Biochemist: The target is an AbiV family abortive infection protein from Alphaproteobacteria, and the design is a 75-residue minibinder.

The target sequence: MSSHNRKQRRAARARDRGGEQEVRSLGSPIREQIDRLSSLGGFANHVSMALTGLPTSTSGMLASMVFAKCCAHARSIGAIALQSSMFDHHAIMALARMIMEASTMIAYLLDPVPDEEWEFRHTLLRLHDSVGRLKLMRGFGMSADDIRVGRDELKAQIEAGPTFHKLSDERKKRVASGEEMFVVGMRNVATRMMGWDETQFNGVYAYFSAHTHSAPMSFSRMADHGIDYFHPSDTQFEIPALSIEVAMACLRRSMLRMLEGHPEKIAEFHPKLLAEAYEDDAGCPFFSKPLQAG

The starting binder: SFLELVDEIREKRAKVYSTGSDDDIDELDALFEKAYNLIVENPDELWDLPEVPTVIGHIVNSNSPMRPKAHKLLS

This is the structural model for those sequences.
């Protein structure tokens, strides 16, 4: 049965119902968008499950964990979007930001670099974790001597490494503080490794951050668009549309990048769905560079 | 028809996420099973429809007992 015959049957049924049927189309554009998210998210989750636990490098294992996180966030977006009496577009946008940030980390973890630079990047991530844990412990007055010793060893390893000495004085300070996750900064990873258009990345990231941090852009638009949170409106359903498209684009690119690391597994996935994912990624307007294979 | 079933699934999903009732969940699971059976029994007719991967995705993203079968269709 061809898609042409399906379209003709749908048109005939629509004409047959149009004269007497009350149309319940409230939220129809977001419903279609959530359908696309379900299709992509289901396939991405299937890929995540198939790749989890396979023998791989440390970077591959970490990327697999972050990819599973992306899949969980995509499921949460779908669940929130379907709650018609409690539609929270701010939560959808925060989850989209989490997917965007997680996808950037996946690109960083899988970026092909010499072993020395990989070890430097990995050590920096461990230093960042130790610094964050020490900040939490200090905030509650808890003893953290073992963590502090480990932090100091990681800092020494960072400062002794060849990659550190190639950094500018400014980057050396930021890297040595343990407050940076990325050697080159998140914007650099997003544009060079994940392939974002820089202007679009800057705009989208600022937009998401405003809604996560309750900045004026997140709440001052309520009166402008007639949003009261107690009675969801068509305008409110349209607000997260860009965020969901960004989330889908990031999830799709991350899924395909994960698959590039497991070429022996590609034949195990439905070939039409996989081909459609590659086609959609190639046509995605957010990325100015093609998918990096490794 | 399959497209009518897809519409029923969409409406019941919205109701499940709004109410969380066991009756709505059970009815959704029954609709998922019907959709799965139609897909596997009519692959040449249905698989070209974009609604098929959508419904499979709905099942995978749920707690339905149909999840393992939906995953097999994605292989």
């Amino acid at each position: 049965m061809s898609s042409h015959n399906r379209k003709q049957r749908r048109a005939a049924r629509a004409r047959d119902r149009g004269g007497e049927q009350e149309v319940r189309s409230l939220g129809s554009p977001i419903r279609e968008q959530i359908d696309r998210l379900s299709s992509l998210g289901g396939f991405a989750n299937h890929v995540s499950m198939a790749l989890t636990g396979l023998p791989t490098s440390t970077s591959g294992m970490l990327a697999s964990m972050v990819f599973a996180k992306c899949c969980a966030h995509a499921r949460s977006i779908g669940a929130i979007a379907l709650q018609s009496s409690m539609f929270d577009h701010h939560a959808i946008m925060a989850l989209a930001r989490m997917i965007m940030e997680a996808s950037t980390m996946i690109a960083y973890l899988l970026d092909p670099v010499p072993d020395e630079e990989w070890e430097f990047r990995h050590t920096l991530l461990r230093l960042h974790d130790s610094v964050g844990r020490l900040k939490l412990m200090r905030g509650f007055g808890m003893s953290a001597d073992d963590i502090r010793v480990g932090r100091d060893e990681l800092k020494a390893q960072i400062e002794a490494g060849p990659t550190f000495h190639k950094l500018s004085d400014e980057r050396k300070k930021r890297v040595a503080s343990g407050e940076e996750m990325f050697v080159v900064g998140m914007r650099n990873v997003a544009t060079r490794m994940m392939g974002w258009d820089e202007t679009q990345f800057n705009g989208v990231y600022a937009y998401f951050s405003a809604h996560t941090h309750s900045a004026p852009m997140s709440f001052s638009r309520m009166a402008d668009h007639g949003i009261d949170y107690f009675h969801p409106s068509d305008t409110q359903f349209e607000i997260p549309a860009l965020s969901i498209e960004v989330a889908m684009a990031c999830l799709r690119r991350s899924m395909l990048r994960m698959l590039e690391g497991h070429p022996e597994k590609i034949a195990e996935f439905h070939p039409k769905l996989l081909a459609e994912a590659y086609e959609d990624d190639a046509g995605c307007p957010f990325f100015s560079k093609p998918l990096q294979a490794g | 028809s399959f497209l009518e079933l897809v519409d029923e699934i969409r409406e019941k999903r919205a109701k499940v996420y709004s109410t969380g009732s066991d009756d709505d969940i059970d009815e959704l699971d029954a609709l998922f099973e019907k959709a799965y059976n139609l897909i596997v029994e009519n692959p040449d007719e249905l698989w070209d429809l974009p609604e098929v991967p959508t419904v499979i995705g709905h099942i995978v993203n749920s707690n339905s007992p149909m999840r393992p079968k939906a995953h097999k269709l994605l292989s």

What is the site like?

Structural biologist: It is mostly helical, taking in target residues from Arg31 to Met49, Arg75 to Gln83, and Glu268 to Leu273. All the structures and binding outcomes here are computed, not measured.

Biochemist: The starting binder is our first reference. Its His71 hydrogen-bonds to target His46 and rests against His46 and Met49. Is binding impaired by His71Ser?

Structural biologist: Yes, severely, in the prediction. Serine only grazes His46, the binder shifts, and its Val60 loses contact with target Asn45. Serine is probably too short to stand in for the ring.

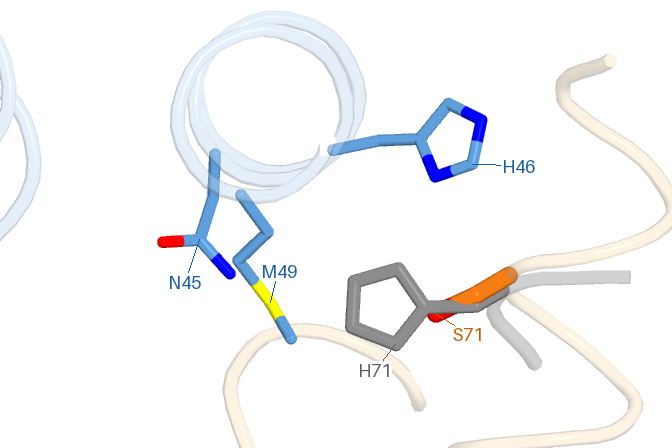
His71Ser near target Asn45, His46 and Met49, with the old side chain gray, the new one orange and target residues blue. Here and below, any dashes link polar atoms that lie close in one sampled model; only those that persist from model to model count as bonds in the text.

Biochemist: Binder Gly57 brushes target Ser38 and Gly42, while binder Glu4 and Glu51 make no lasting contact. Does the Glu4Met+Glu51Asp+Gly57Leu mutant hold on as well as the reference?

Structural biologist: No, it is predicted to hold far less well, and no reliable pose emerges. Leucine may not fit where glycine approaches the target helix, though the replacements aren't separated.

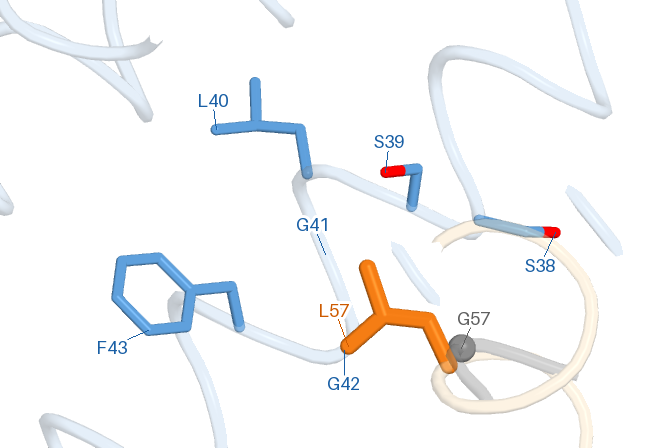
Gly57Leu laid onto the reference pose, near target Ser38 and Gly42.

Biochemist: Would you expect Asp44Glu+Leu49Ile+Glu51Lys to destabilise the complex? Binder Leu49 just reaches target Arg6, and the other two have no steady partner.

Structural biologist: No, the complex is predicted to be stabilised, and this becomes the reference. Binder Glu44 and Ile49 make no stable contact, but Lys51 forms salt bridges with target Glu32 and Asp35. Binder Ala14 and Tyr17 gain packing against target Leu82 and Gln83 respectively, and binder Thr54 hydrogen-bonds to the Asp35 backbone. A positive charge facing two acids is a plausible explanation, though all three replacements come together.

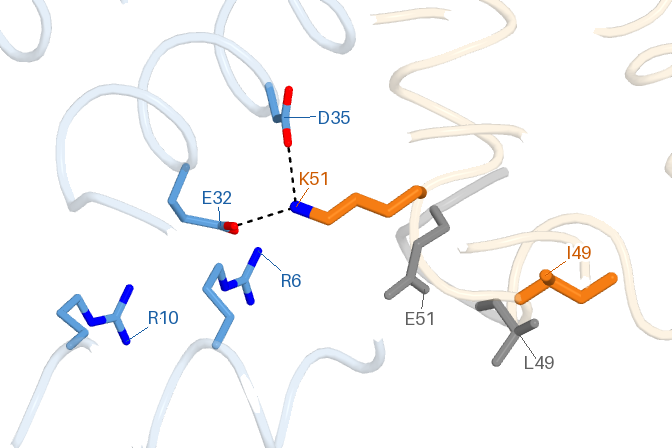
Glu51Lys and Leu49Ile near target Arg6, Glu32 and Asp35.

Biochemist: Binder Gly57 still skims target Ser38 and Gly42. Does Gly57Glu tend to improve or spoil binding?

Structural biologist: It spoils predicted binding badly, leaving no convincing placement. As with leucine, I infer crowding: glycine lets helices approach more closely than a large side chain allows.

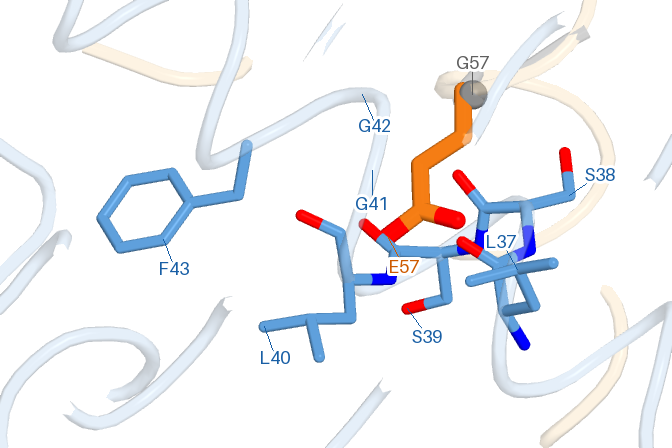
Gly57Glu laid onto the reference pose, near target Ser38 and Gly42.

Biochemist: Binder Arg13 lies against target Leu82. Is binding impaired by Arg13Glu?

Structural biologist: No, predicted binding is preserved, and we keep the reference. Glutamate also meets Leu82, although binder Tyr17 loses that contact. The packing probably uses the side chain's carbon stem, whatever the charge at its tip.

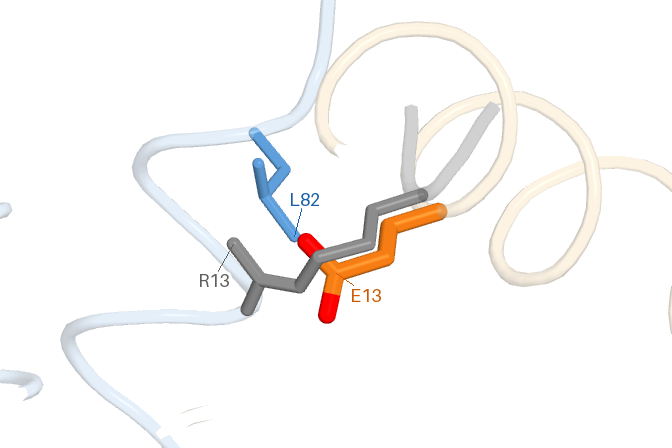
Arg13Glu beside target Leu82.

Biochemist: Binder Tyr17 covers target Ala79, Leu82 and Gln83. Binder Leu74 nestles against target Phe43 and His46, with a backbone hydrogen bond to His270, and binder Ser75 hydrogen-bonds to His46. Does Tyr17Leu+Leu74Val+Ser75Met still hold on as well?

Structural biologist: No, its modelled hold is far weaker, with no trustworthy pose. Smaller side chains at 17 and 74 may lose packing, and methionine lacks serine's hydroxyl, but I can't apportion the damage.

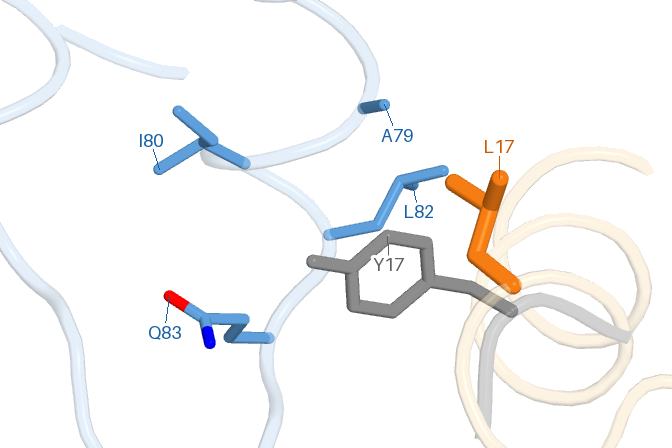
Tyr17Leu laid onto the reference pose, near target Ala79, Leu82 and Gln83.

Biochemist: Binder Glu4 has no regular partner on the target. Would you expect Glu4Tyr to destabilise the complex?

Structural biologist: No, expected stability stays about the same, so the reference stands. Binder Tyr17 gains a hydrogen bond to target Gln83, but Tyr4 makes no lasting contact, which probably explains the indifference.

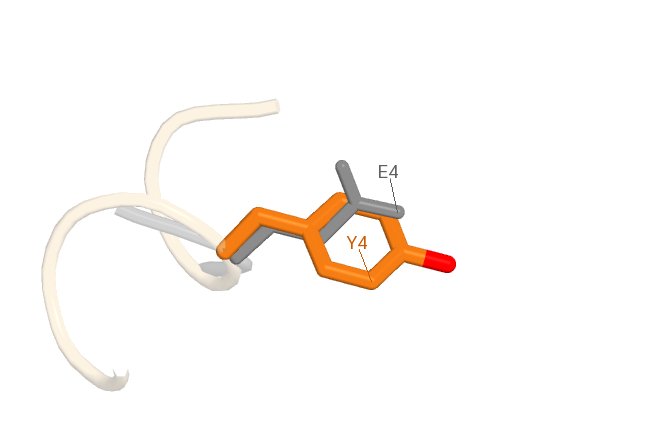
Glu4Tyr, with no target residue close enough to draw.

Biochemist: Does Glu4Gln+Lys51Gln+Leu73Glu improve or spoil binding? In the binder, Glu4 is off the interface, Lys51 pairs with target Glu32 and Asp35, and Leu73 grazes target His270.

Structural biologist: It is predicted to spoil it greatly, and the binder can't be placed with confidence. Glutamine cannot keep those salt bridges, and an acid at 73 may suit its surroundings poorly. Either could contribute.

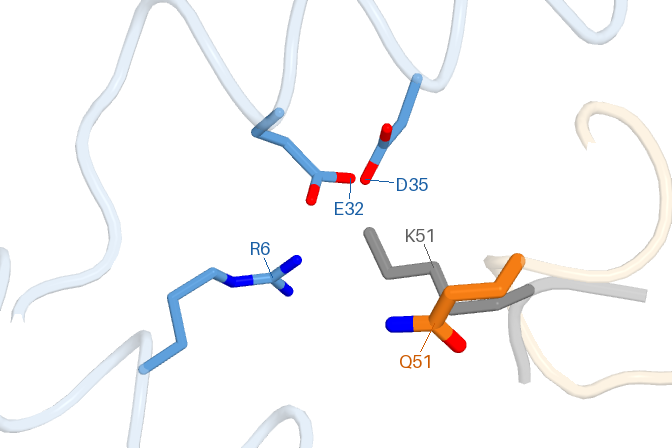
Lys51Gln laid onto the reference pose, near target Arg6, Glu32 and Asp35.

Biochemist: Back to binder Arg13, against target Leu82. Does Arg13Tyr impair binding?

Structural biologist: No, computed binding is preserved, and the reference is unchanged. Tyrosine keeps the Leu82 contact, which binder Arg10 gains and Tyr17 loses. Apparently quite different side chains can supply the carbon surface needed here.

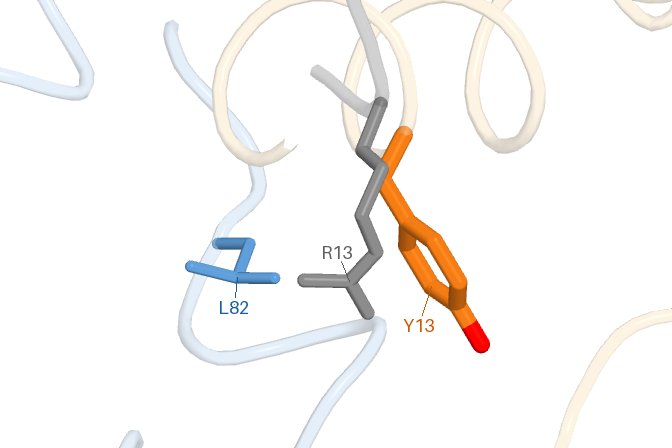
Arg13Tyr beside target Leu82.

Biochemist: Binder Tyr17 spans target Ala79, Leu82 and Gln83. Does the Tyr17Arg mutant hold on as well?

Structural biologist: Yes, about as well in the prediction, though it isn't carried forward. Arginine retains Ala79 and Leu82 but not Gln83, and binder Ala14 loses Leu82. Its long stem and flat tip may substitute for the ring.

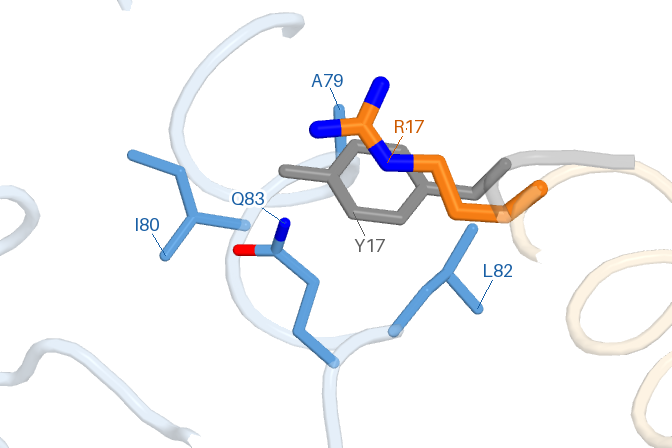
Tyr17Arg near target Ala79, Leu82 and Gln83.

Biochemist: Would you expect Lys51Glu+Thr54Val+Asn61Ser to destabilise the complex? Binder Lys51 bridges the two target acids, Thr54 touches target Asp35 and hydrogen-bonds with its backbone and with Ser38, and binder Asn61 leans on target Arg75.

Structural biologist: Yes, it is predicted to be strongly destabilised, with no dependable pose. Glutamate forfeits the salt bridges, valine lacks the hydroxyl, and serine shortens the reach. The starting binder docks with Glu51, so that reversal is probably not the whole explanation.

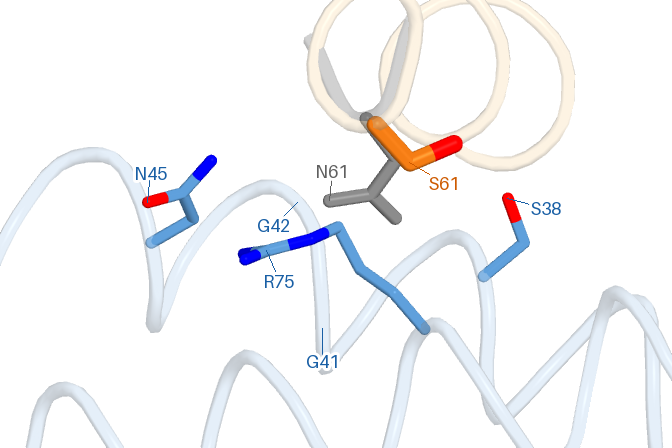
Asn61Ser laid onto the reference pose, near target Asn45 and Arg75.

Biochemist: Binder Ala14 sits against target Leu82, while Leu3 and Asp7 have no steady contact in this reference. Does Leu3Asn+Asp7Arg+Ala14Asp tend to help or spoil binding?

Structural biologist: It spoils modelled binding badly. The new Asn3 and Arg7 find no partner, and Asp14 scarcely reaches Leu82. A charge beside that hydrophobic side chain may be costly, but this small contact change doesn't fully explain so large a drop.

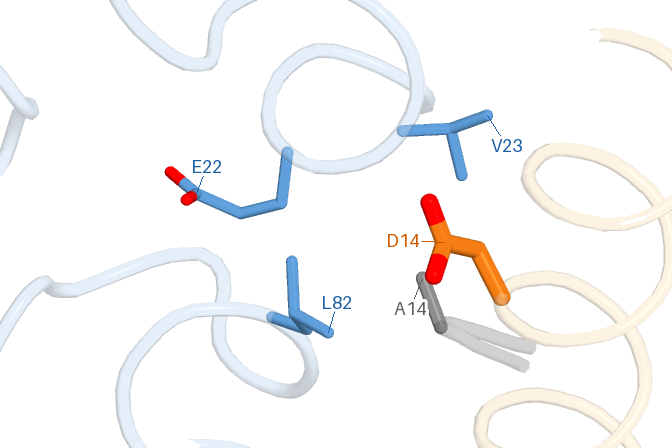
Ala14Asp near target Glu22, Val23 and Leu82.

Biochemist: Binder Leu73 lightly touches target His270. Is binding impaired by Leu73Trp?

Structural biologist: Not at all; predicted binding is enhanced, and this becomes the reference. Tryptophan packs against His270, probably because its broad ring spans a gap that leucine can't. Binder Tyr17 gains a hydrogen bond to target Gln83, while binder Ala14 and Trp47 lose their packing with target Leu82 and His270 respectively.

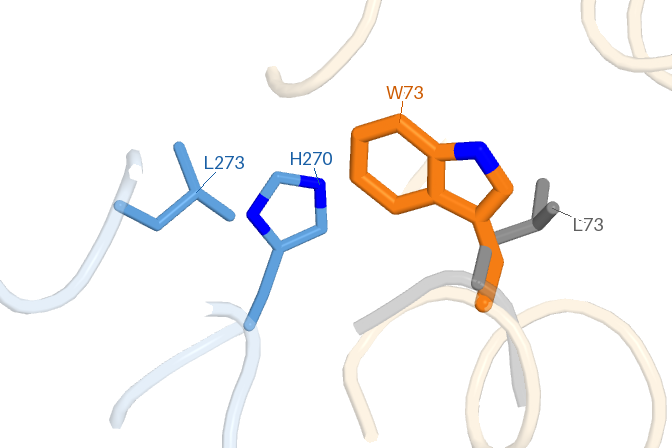
Leu73Trp near target His270 and Leu273.

Biochemist: Binder Tyr17 now has that bond as well as its packing, Pro53 rests on target Ser39 and Leu273, and binder Leu74 still meets target Phe43, His46 and His270. Does Tyr17Arg+Pro53Asp+Leu74Ile hold on as well?

Structural biologist: No, it is expected to hold far less well, and its position is uncertain. Tyr17Arg alone is tolerated in the previous reference, so I suspect the charge beside target Leu273 or the altered branching at binder position 74.

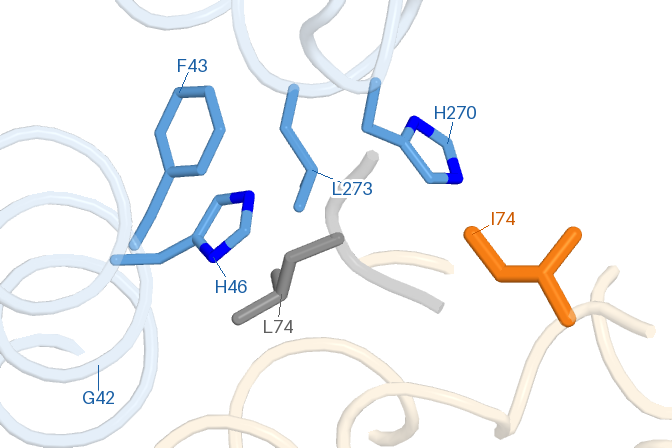
Leu74Ile laid onto the reference pose, near target Phe43, His46 and His270.

Biochemist: Would you expect Tyr17Phe+Trp47Tyr+Lys51Arg to destabilise the complex? Binder Tyr17 and Lys51 have the partners we've described, and Trp47 meets target Lys272 through packing and a backbone hydrogen bond.

Structural biologist: Yes, the modelled complex is less stable. In the binder, Tyr47 keeps both interactions, Phe17 keeps the packing but loses the bond to target Gln83, and Arg51 pairs with target Asp35 but not Glu32. Either lost polar contact might matter.

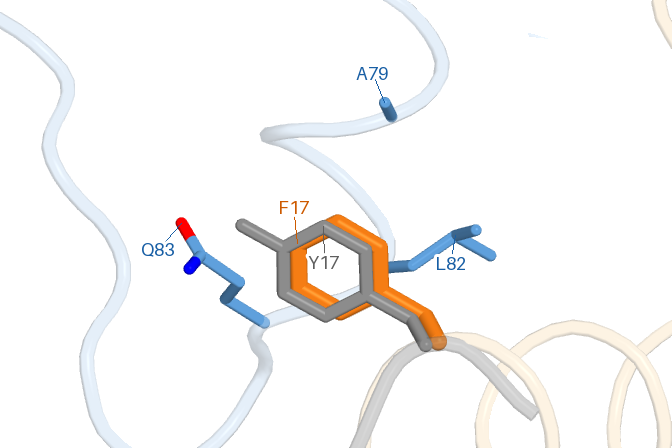
Tyr17Phe near target Ala79, Leu82 and Gln83.

Biochemist: With binder Tyr17 lying across target Ala79, Leu82 and Gln83, does Tyr17Glu improve or spoil binding?

Structural biologist: It spoils it severely in the prediction, with no credible pose. Since arginine is tolerated earlier, charge as such seems an unlikely cause. A shorter, acidic side chain probably covers this largely nonpolar patch poorly.

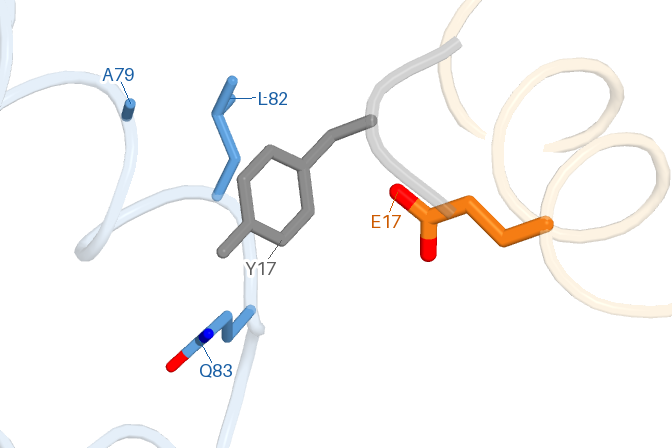
Tyr17Glu laid onto the reference pose, near target Ala79, Leu82 and Gln83.

Biochemist: Which design comes out best?

Structural biologist: The one carrying Asp44Glu+Leu49Ile+Glu51Lys+Leu73Trp. It is predicted to bind better than the starting binder, with a confidently modelled interface.

Its sequence: SFLELVDEIREKRAKVYSTGSDDDIDELDALFEKAYNLIVENPEELWDIPKVPTVIGHIVNSNSPMRPKAHKWLS

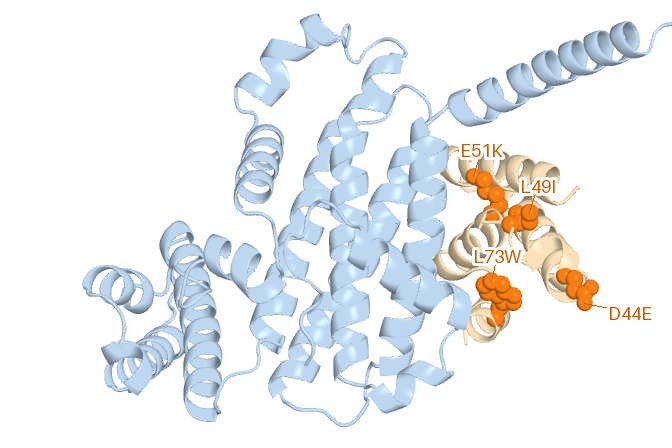
The whole final complex, with the target pale blue, the binder pale orange and side chains that differ from the start as orange spheres.

Biochemist: So what does this target want from a binder?

Structural biologist: The predictions favor glycine at binder position 57, close to the target helix, histidine at 71 against target His46 and Met49, and tryptophan at 73 against target His270. At 17 they favor tyrosine or arginine, large enough to cover target Ala79 and Leu82. Single replacements support each of these.

Combined replacements point, less directly, to lysine at 51 facing target Glu32 and Asp35, and to keeping binder Ala14, Pro53, Thr54, Asn61 and Leu74. Positions 4 and 13 look permissive. The predictions argue against bulk at 57, a small side chain at 71 and an acid at 17, and more tentatively against acids at 14, 53 and 73.